# Single-residue changes in a nanobody against a carrier domain-containing protein

The target was a carrier domain-containing protein from Rhodospirillales.

Target sequence: MNYEAVLAVVKEEMFDILDLPANTPFNPTDRFDEYGAISIDIVTIVSCCMRRLRVRVTRDALMEAGSIGELAEIFCAAQE

Starting nanobody, numbered sequentially along the chain: QVQLQESGGGLVQPGGSLRLSCAASGDIDGIFEIGWYRQAPGHQRELVAVKYPDIEAEYTESVKGRFTISRDNARKMVYLQMNSLKPEDTAVYYCNADRIFLPGGGIGFSSYWGQGTQVTVSS

In silico complex, binder last:
Amino acid sequence: MNYEAVLAVVKEEMFDILDLPANTPFNPTDRFDEYGAISIDIVTIVSCCMRRLRVRVTRDALMEAGSIGELAEIFCAAQE
Amino acid sequence: QVQLQESGGGLVQPGGSLRLSCAASGDIDGIFEIGWYRQAPGHQRELVAVKYPDIEAEYTESVKGRFTISRDNARKMVYLQMNSLKPEDTAVYYCNADRIFLPGGGIGFSSYWGQGTQVTVSS
């Protein structure tokens, strides 16, 4: 899947898990906490994305994500 | 804060089995990965097995097919079933958990370790 498709998956899981209204403004440069996410939400979002994308990401890779878009880059890179 | 307490270590003959247990308490909802490391005298601590949410566990090559990690969320326990034990498995085994936190809105991890439990495989 290309970056834009991976980002769409991350956005879908984020909106579902955080129970965000569909019309919520979204910007890939935003951080998860700007949408009210806490630690268990991130665990759930990352887990669901790993399962849906059939990839695994390490803690070291996740620590490089400073935004939602950067998390999507990490998942995209993991698809090798 | 997360607290980890190991149990189940001991002395066993080659070919024998042990089951290690790790009890997790405290602020455990944010745990992303949990697993087992081991350290023999004079060696660096090495990964044995790790369990991630919703994907298959990872094992170091030397224990594949002999060791199984499992997680009981209701009891807040993680187990390492060790079968067909060899003298080379002799080490202190540590439970480890990495918990997610959001420093400045990014993704960070706090790492927690138990005190360790000795496993000795000897005639």

Nothing was measured in the laboratory: all structures and effects on binding were computed predictions.

## F32H

The change F32H, in the binder's CDR1, was predicted to destabilize the complex severely. In the starting design, which served as the template, F32 rested against target residues V46, M50 and L62. With histidine there, the nanobody could not be placed reliably on the target. A smaller, more polar ring probably suited this nonpolar patch poorly, and F32 was kept.

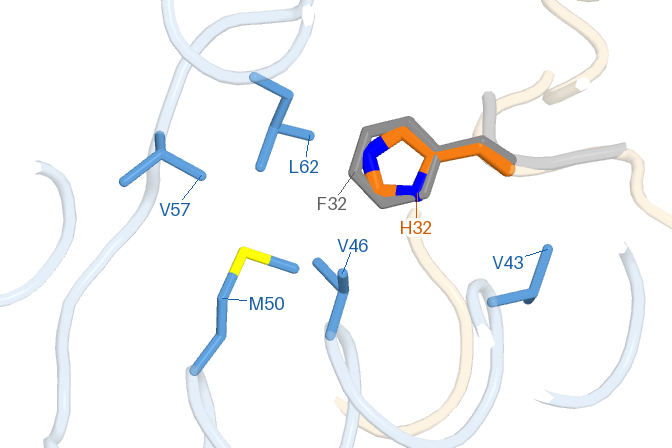
F32H with target V43, V46, M50, V57 and L62, showing the old side chain in gray, the new one in orange and the target's residues in blue. Throughout, dashed lines are the polar contacts of just the one model drawn; a bond that most other predictions lack is treated as absent in the text.

## F109G

In CDR3, F109G ranked worse than the template and was dropped. The phenyl ring had packed against target R59, L62 and M63, whereas the glycine variant had no dependable bound arrangement. Glycine removes the side chain and loosens the backbone, and either effect may have contributed.

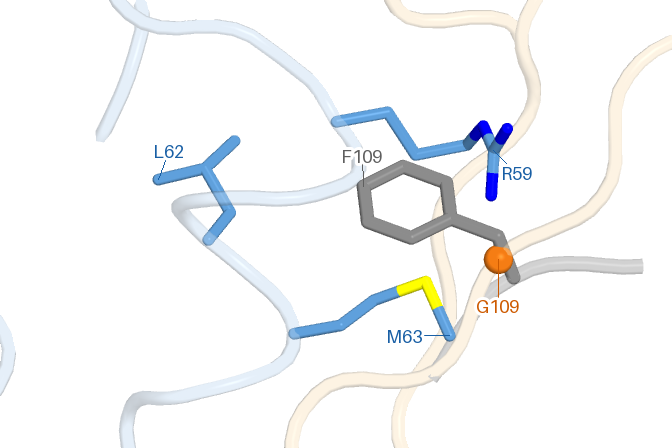
F109G beside target R59, L62 and M63.

## F101Q

Predicted affinity was essentially unchanged by F101Q, also in CDR3. Phenylalanine only grazed target S39, and glutamine did the same. Binder P53 gained packing against target S47, without evident benefit. The ring at position 101 apparently contributed little to the interface, and the change was not adopted.

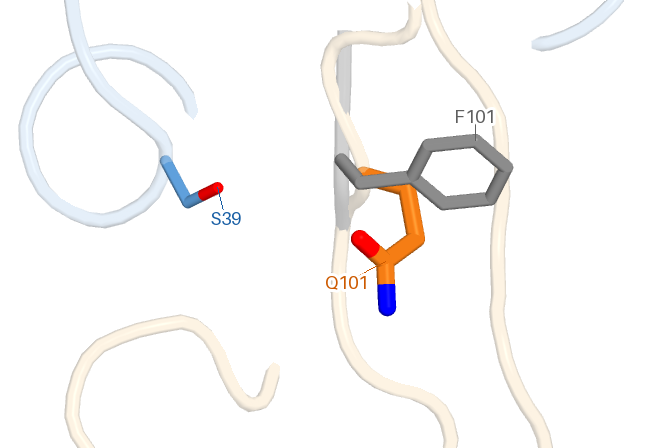
F101Q beside target S39.

## F101Y

The variant F101Y ranked about level with the template. Tyrosine retained the ring and added a hydroxyl, but its contact with target S39 remained marginal, and binder P53 again settled against target S47. Together with the glutamine result, this suggested a peripheral position that accepted aromatic and polar side chains alike. The template kept F101.

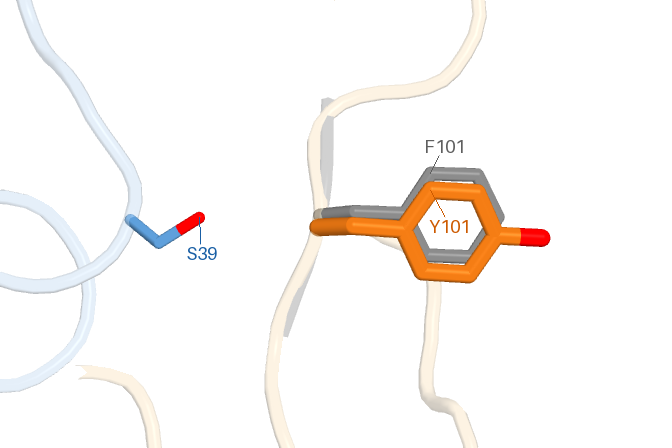
F101Y beside target S39.

## G106D

Adding a negative charge to CDR3 with G106D was expected neither to help nor to hurt. G106 lay at the edge of contact with target R31 and A65, and aspartate brushed target R31 and G66 without forming a salt bridge to the arginine. The neighboring binder residue G105 gained a backbone hydrogen bond to target R31, but no net advantage followed, and the starting design remained the template.

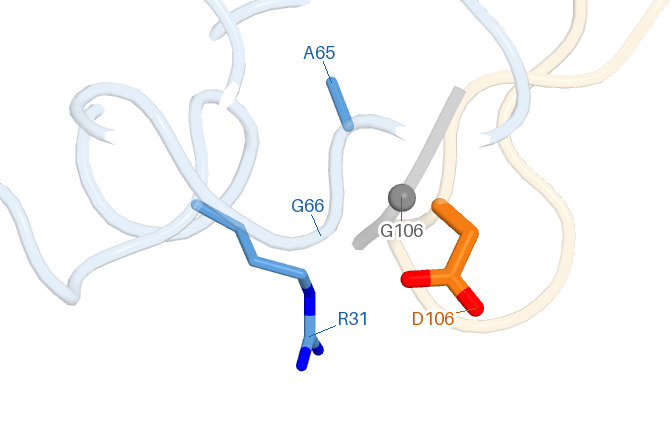
G106D with target R31, A65 and G66.

## D54L

The CDR2 change D54L was predicted to stabilize the complex. Aspartate had made only glancing contact with target S47 and R51. Leucine packed against both and against target C48, while binder P53 also came to rest on target S47.

Although a nearby arginine might seem to favor an acid, this stretch of target helix apparently preferred a nonpolar side chain, which can cover a cysteine and the aliphatic stem of an arginine. The P53 contact was a less likely cause, having appeared without benefit in the variants at position 101. D54L was carried into the template.

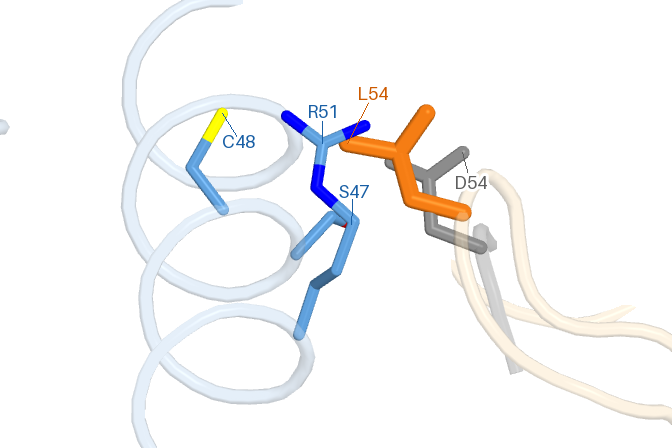
D54L with target S47, C48 and R51.

## I100L

Predicted affinity increased with I100L, in CDR3. Both isomers packed against target S39, I42 and V43 and made a backbone hydrogen bond to S39. Elsewhere, binder I107 lost its packing against target I42. These contacts did not explain the gain, although leucine, which branches farther from the backbone, may have fitted the same surface with less strain. The template now carried D54L and I100L.

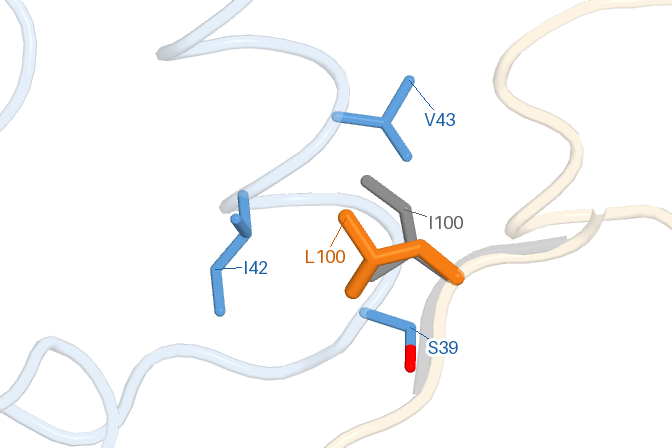
I100L with target S39, I42 and V43.

## I107H

The variant I107H ranked far below the template and was discarded. This CDR3 isoleucine had lain against target L62, and its replacement left no reliable model of the complex. As at binder position 32, a polar imidazole was probably a poor partner for that leucine, and its flat shape also differed considerably from the branched chain it replaced.

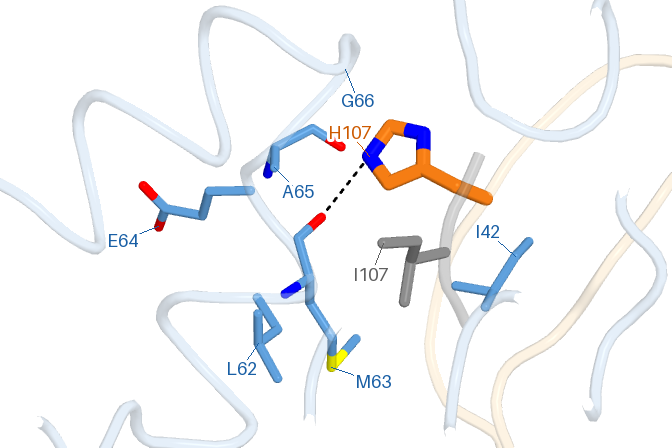
I107H with target I42, L62, M63, E64, A65 and G66.

## E58W

In CDR2, E58W left the predicted stability of the complex about where it was. Glutamate had both packed against target R56 and formed a salt bridge with it, whereas tryptophan kept only the packing. Binder Y52 gained a hydrogen bond to that arginine, binder E56 lost its backbone hydrogen bond to it, and binder F32 lost packing against target V43. The large ring and the new hydrogen bond may have offset the losses. E58 stayed in the template.

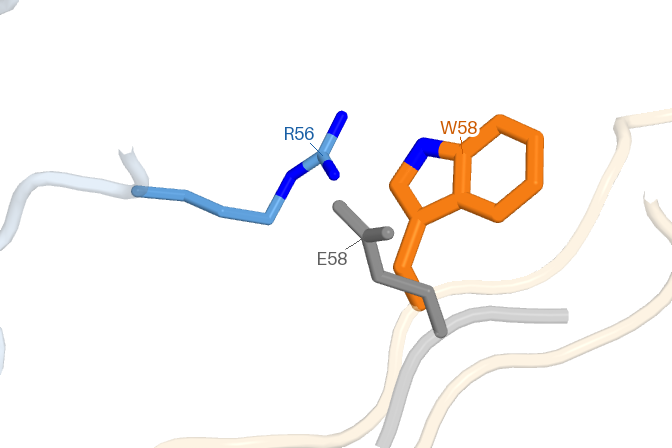
E58W beside target R56.

## G106R

The CDR3 variant G106R ranked better than the template. Glycine had only skimmed target R31, while arginine also reached target M63, E64, A65 and G66, though all these contacts were light. Binder I107 regained its packing against target I42.

Since aspartate had made no difference here on an earlier template, simply replacing glycine seemed insufficient. The length and positive charge of arginine may have suited the end of the target helix around E64, and the restored I107 contact may also have contributed. G106R joined D54L and I100L in the template.

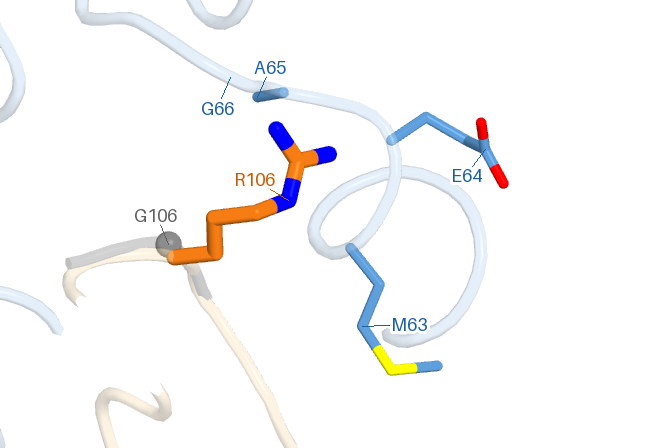
G106R with target M63, E64, A65 and G66.

## F109G on the updated template

Applied to this template, F109G caused a large decrease in predicted affinity. The ring's packing against target R59, L62 and M63 gave way to faint contact with R59 and M63. The disturbance also spread: binder L100 lost packing against target S39 and I42, as did binder D29 against target I40. New packing of binder Y52 on target M50 and R56 did not compensate. F109 was retained, and it appeared to help seat the nanobody well beyond its own contacts.

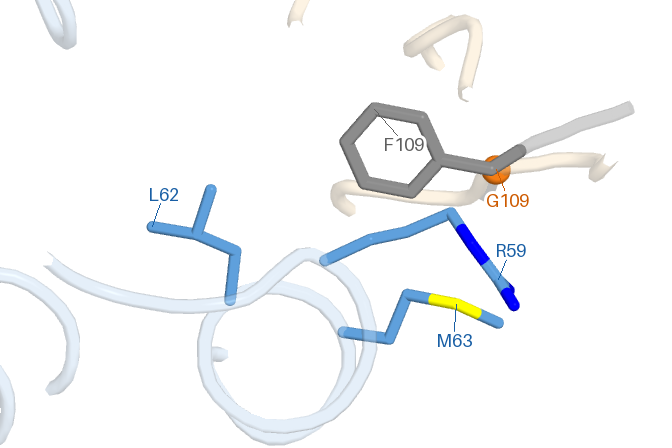
F109G with target R59, L62 and M63.

## I107V

Shortening the CDR3 isoleucine with I107V was expected to hurt binding. Valine still packed against target L62 but no longer against target I42, and binder Y52 gained packing on target R56. Because valine is also nonpolar and branches at the same point, the missing carbon and the resulting loss of reach offered the simplest explanation. The change was not kept.

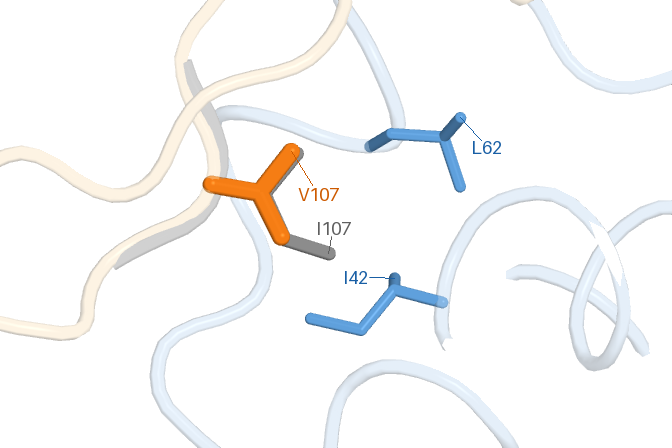
I107V with target I42 and L62.

## I107L

The variant I107L also ranked worse, leaving the template unaltered. Leucine packed against target I42 and L62 just as isoleucine had, so the contacts alone did not account for the result. With histidine, valine and leucine all disfavored, the site seemed to depend on the particular shape of isoleucine as well as its nonpolar character. The same exchange of isomers had been favorable at binder position 100.

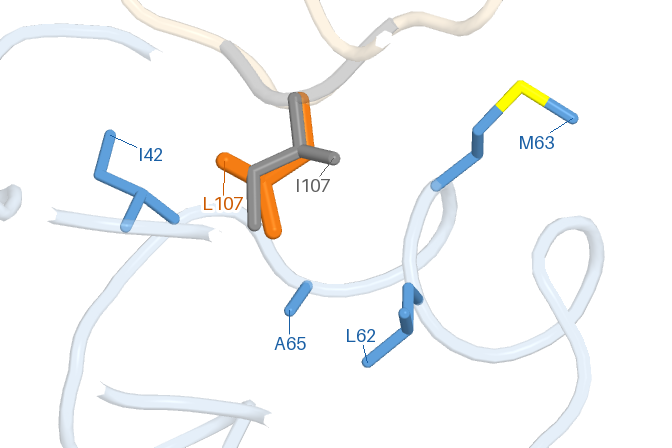
I107L with target I42, L62, M63 and A65.

## G105N

The CDR3 change G105N was predicted to destabilize the complex markedly and was rejected. Glycine had made slight contact with target R31 and D33. Asparagine packed against target R31, and binder Y52 gained packing on target R56, so the contacts gave no obvious reason for the penalty. One possibility was that the loop needed a backbone conformation that glycine adopts more easily.

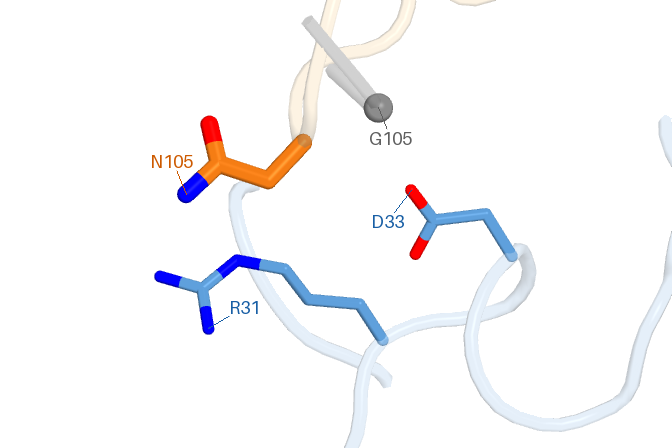
G105N with target R31 and D33.

## G105D

Predicted affinity fell sharply with G105D. Aspartate made only fringe contact with target R31, A65 and G66 and formed no salt bridge, while binder L102 lost packing against target I38. Repulsion from target D33 could not explain the similar result with uncharged asparagine. A need for glycine's flexibility or small size fitted both variants better, and G105 was kept.

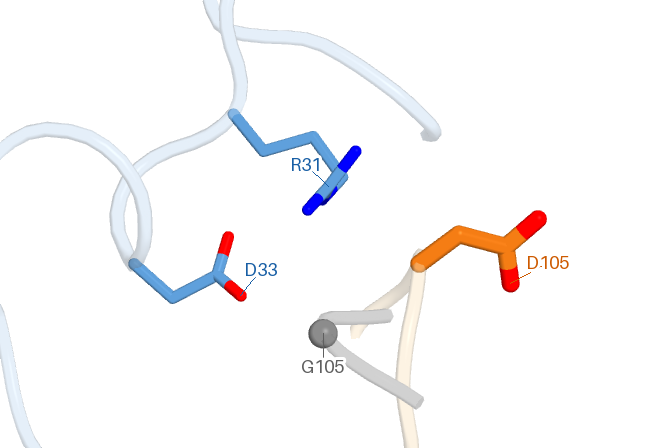
G105D with target R31 and D33.

## L100N

The variant L100N ranked far worse than the template and was set aside. Leucine had covered target S39, I42 and V43, with its backbone hydrogen-bonded to S39, but with asparagine the binding mode became uncertain. The two residues have similar outlines, which pointed to polarity as the cause. Isoleucine and leucine had both been accommodated here, whereas an amide would probably give up water without finding enough polar partners.

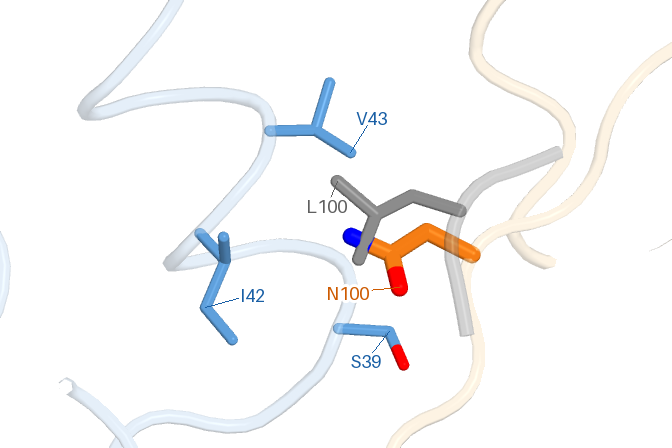
L100N with target S39, I42 and V43.

## D98E

Lengthening an acidic CDR3 side chain with D98E was expected to help binding. Like aspartate, glutamate packed against target R59 and formed a salt bridge with it. The differences arose nearby: binder E33 gained packing and a salt bridge with the same arginine, and binder F32 packed against it too, although binder L102 lost packing on target I38. The extra methylene may have let the arginine sit where CDR1 could also engage it. D98E was added to the template.

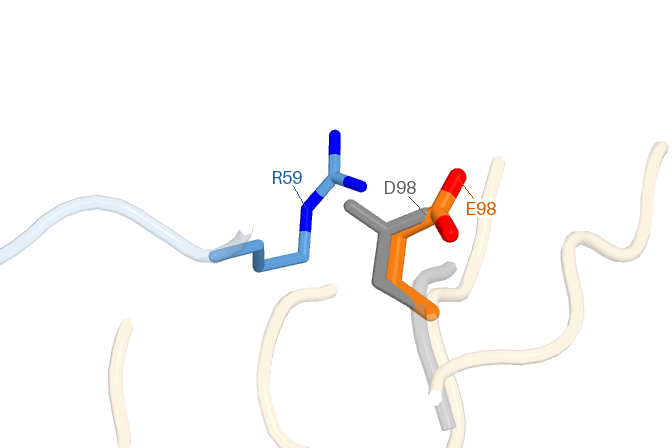
D98E beside target R59.

## G30L

In CDR1, G30L decreased predicted affinity. Glycine had lightly touched target S39, I40 and V43, and leucine packed against S39 and I40. Binder L102 also gained packing on target I38 and S39. However, binder F32 lost its packing against target V43, and binder L100 lost its backbone hydrogen bond to target S39. The added bulk seemed to displace interactions worth more than those it created, so G30 remained.

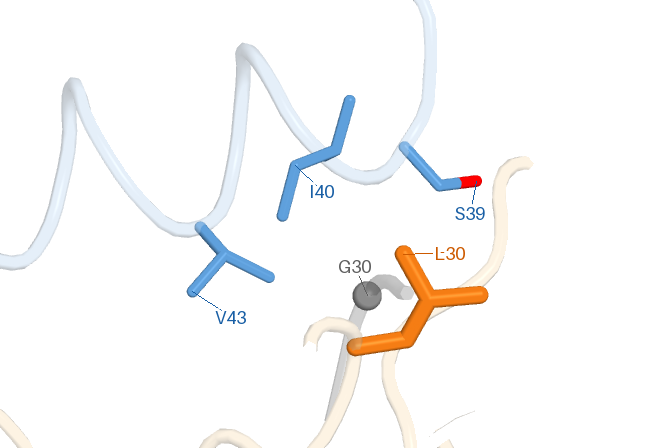
G30L with target S39, I40 and V43.

## P103R

The CDR3 variant P103R ranked about the same as the template. Neither proline nor arginine made persistent contact with the target. The position probably faced solvent, where a long, charged side chain could be accommodated without contributing to the interface. The change was not carried forward.

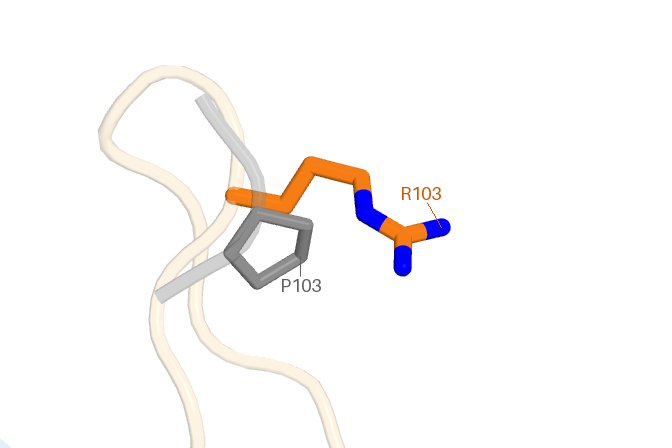
P103R, with no target residue near enough to be drawn.

## D54L, D98E, I100L and G106R combined

The best design overall carried D54L, D98E, I100L and G106R. It ranked far better than the starting nanobody, and its interface was modelled with confidence. In that model, binder R106 formed a hydrogen bond to the backbone of target E64.

Final sequence: QVQLQESGGGLVQPGGSLRLSCAASGDIDGIFEIGWYRQAPGHQRELVAVKYPLIEAEYTESVKGRFTISRDNARKMVYLQMNSLKPEDTAVYYCNAERLFLPGGRIGFSSYWGQGTQVTVSS

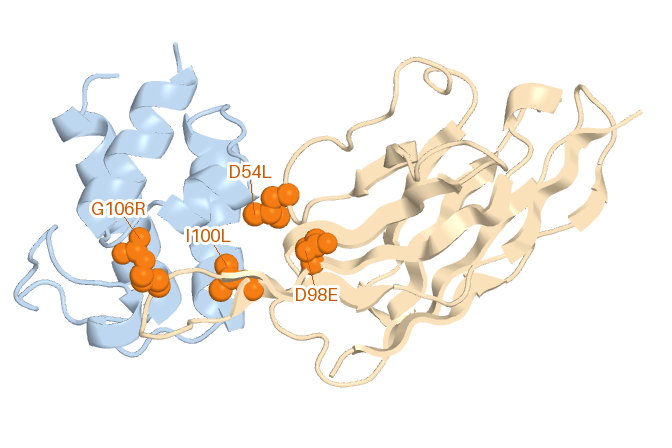
The whole final complex, with the target in pale blue, the binder in pale orange and the side chains that differ from the start as orange spheres.

## What the predictions favored against this target

The predictions favored a closely fitted nonpolar core against the target's helices. Binder F32 covered target V43, V46, M50 and L62, and binder F109 lay against target R59, L62 and M63, with phenylalanine preferred to the replacement tried at each. Leucine was the best residue tried at binder position 100, over target S39, I42 and V43, and isoleucine the best at position 107, against target I42 and L62. Leucine at binder position 54 extended the packing to target S47, C48 and R51.

Around this core, the models favored charged side chains with sufficient reach: glutamate at binder position 98, which shared target R59 with binder E33, and arginine at position 106, near target E64. Binder E58 paired with target R56, although tryptophan served about equally well. Binder positions 101 and 103 were indifferent to the changes tried.

The predictions argued against polar replacements at binder positions 32, 100 and 107, against shortening or reshaping I107, and against removing the ring of F109. They also favored keeping glycine at binder position 30 and especially at 105, where added side chains lowered predicted affinity even when they made new contacts.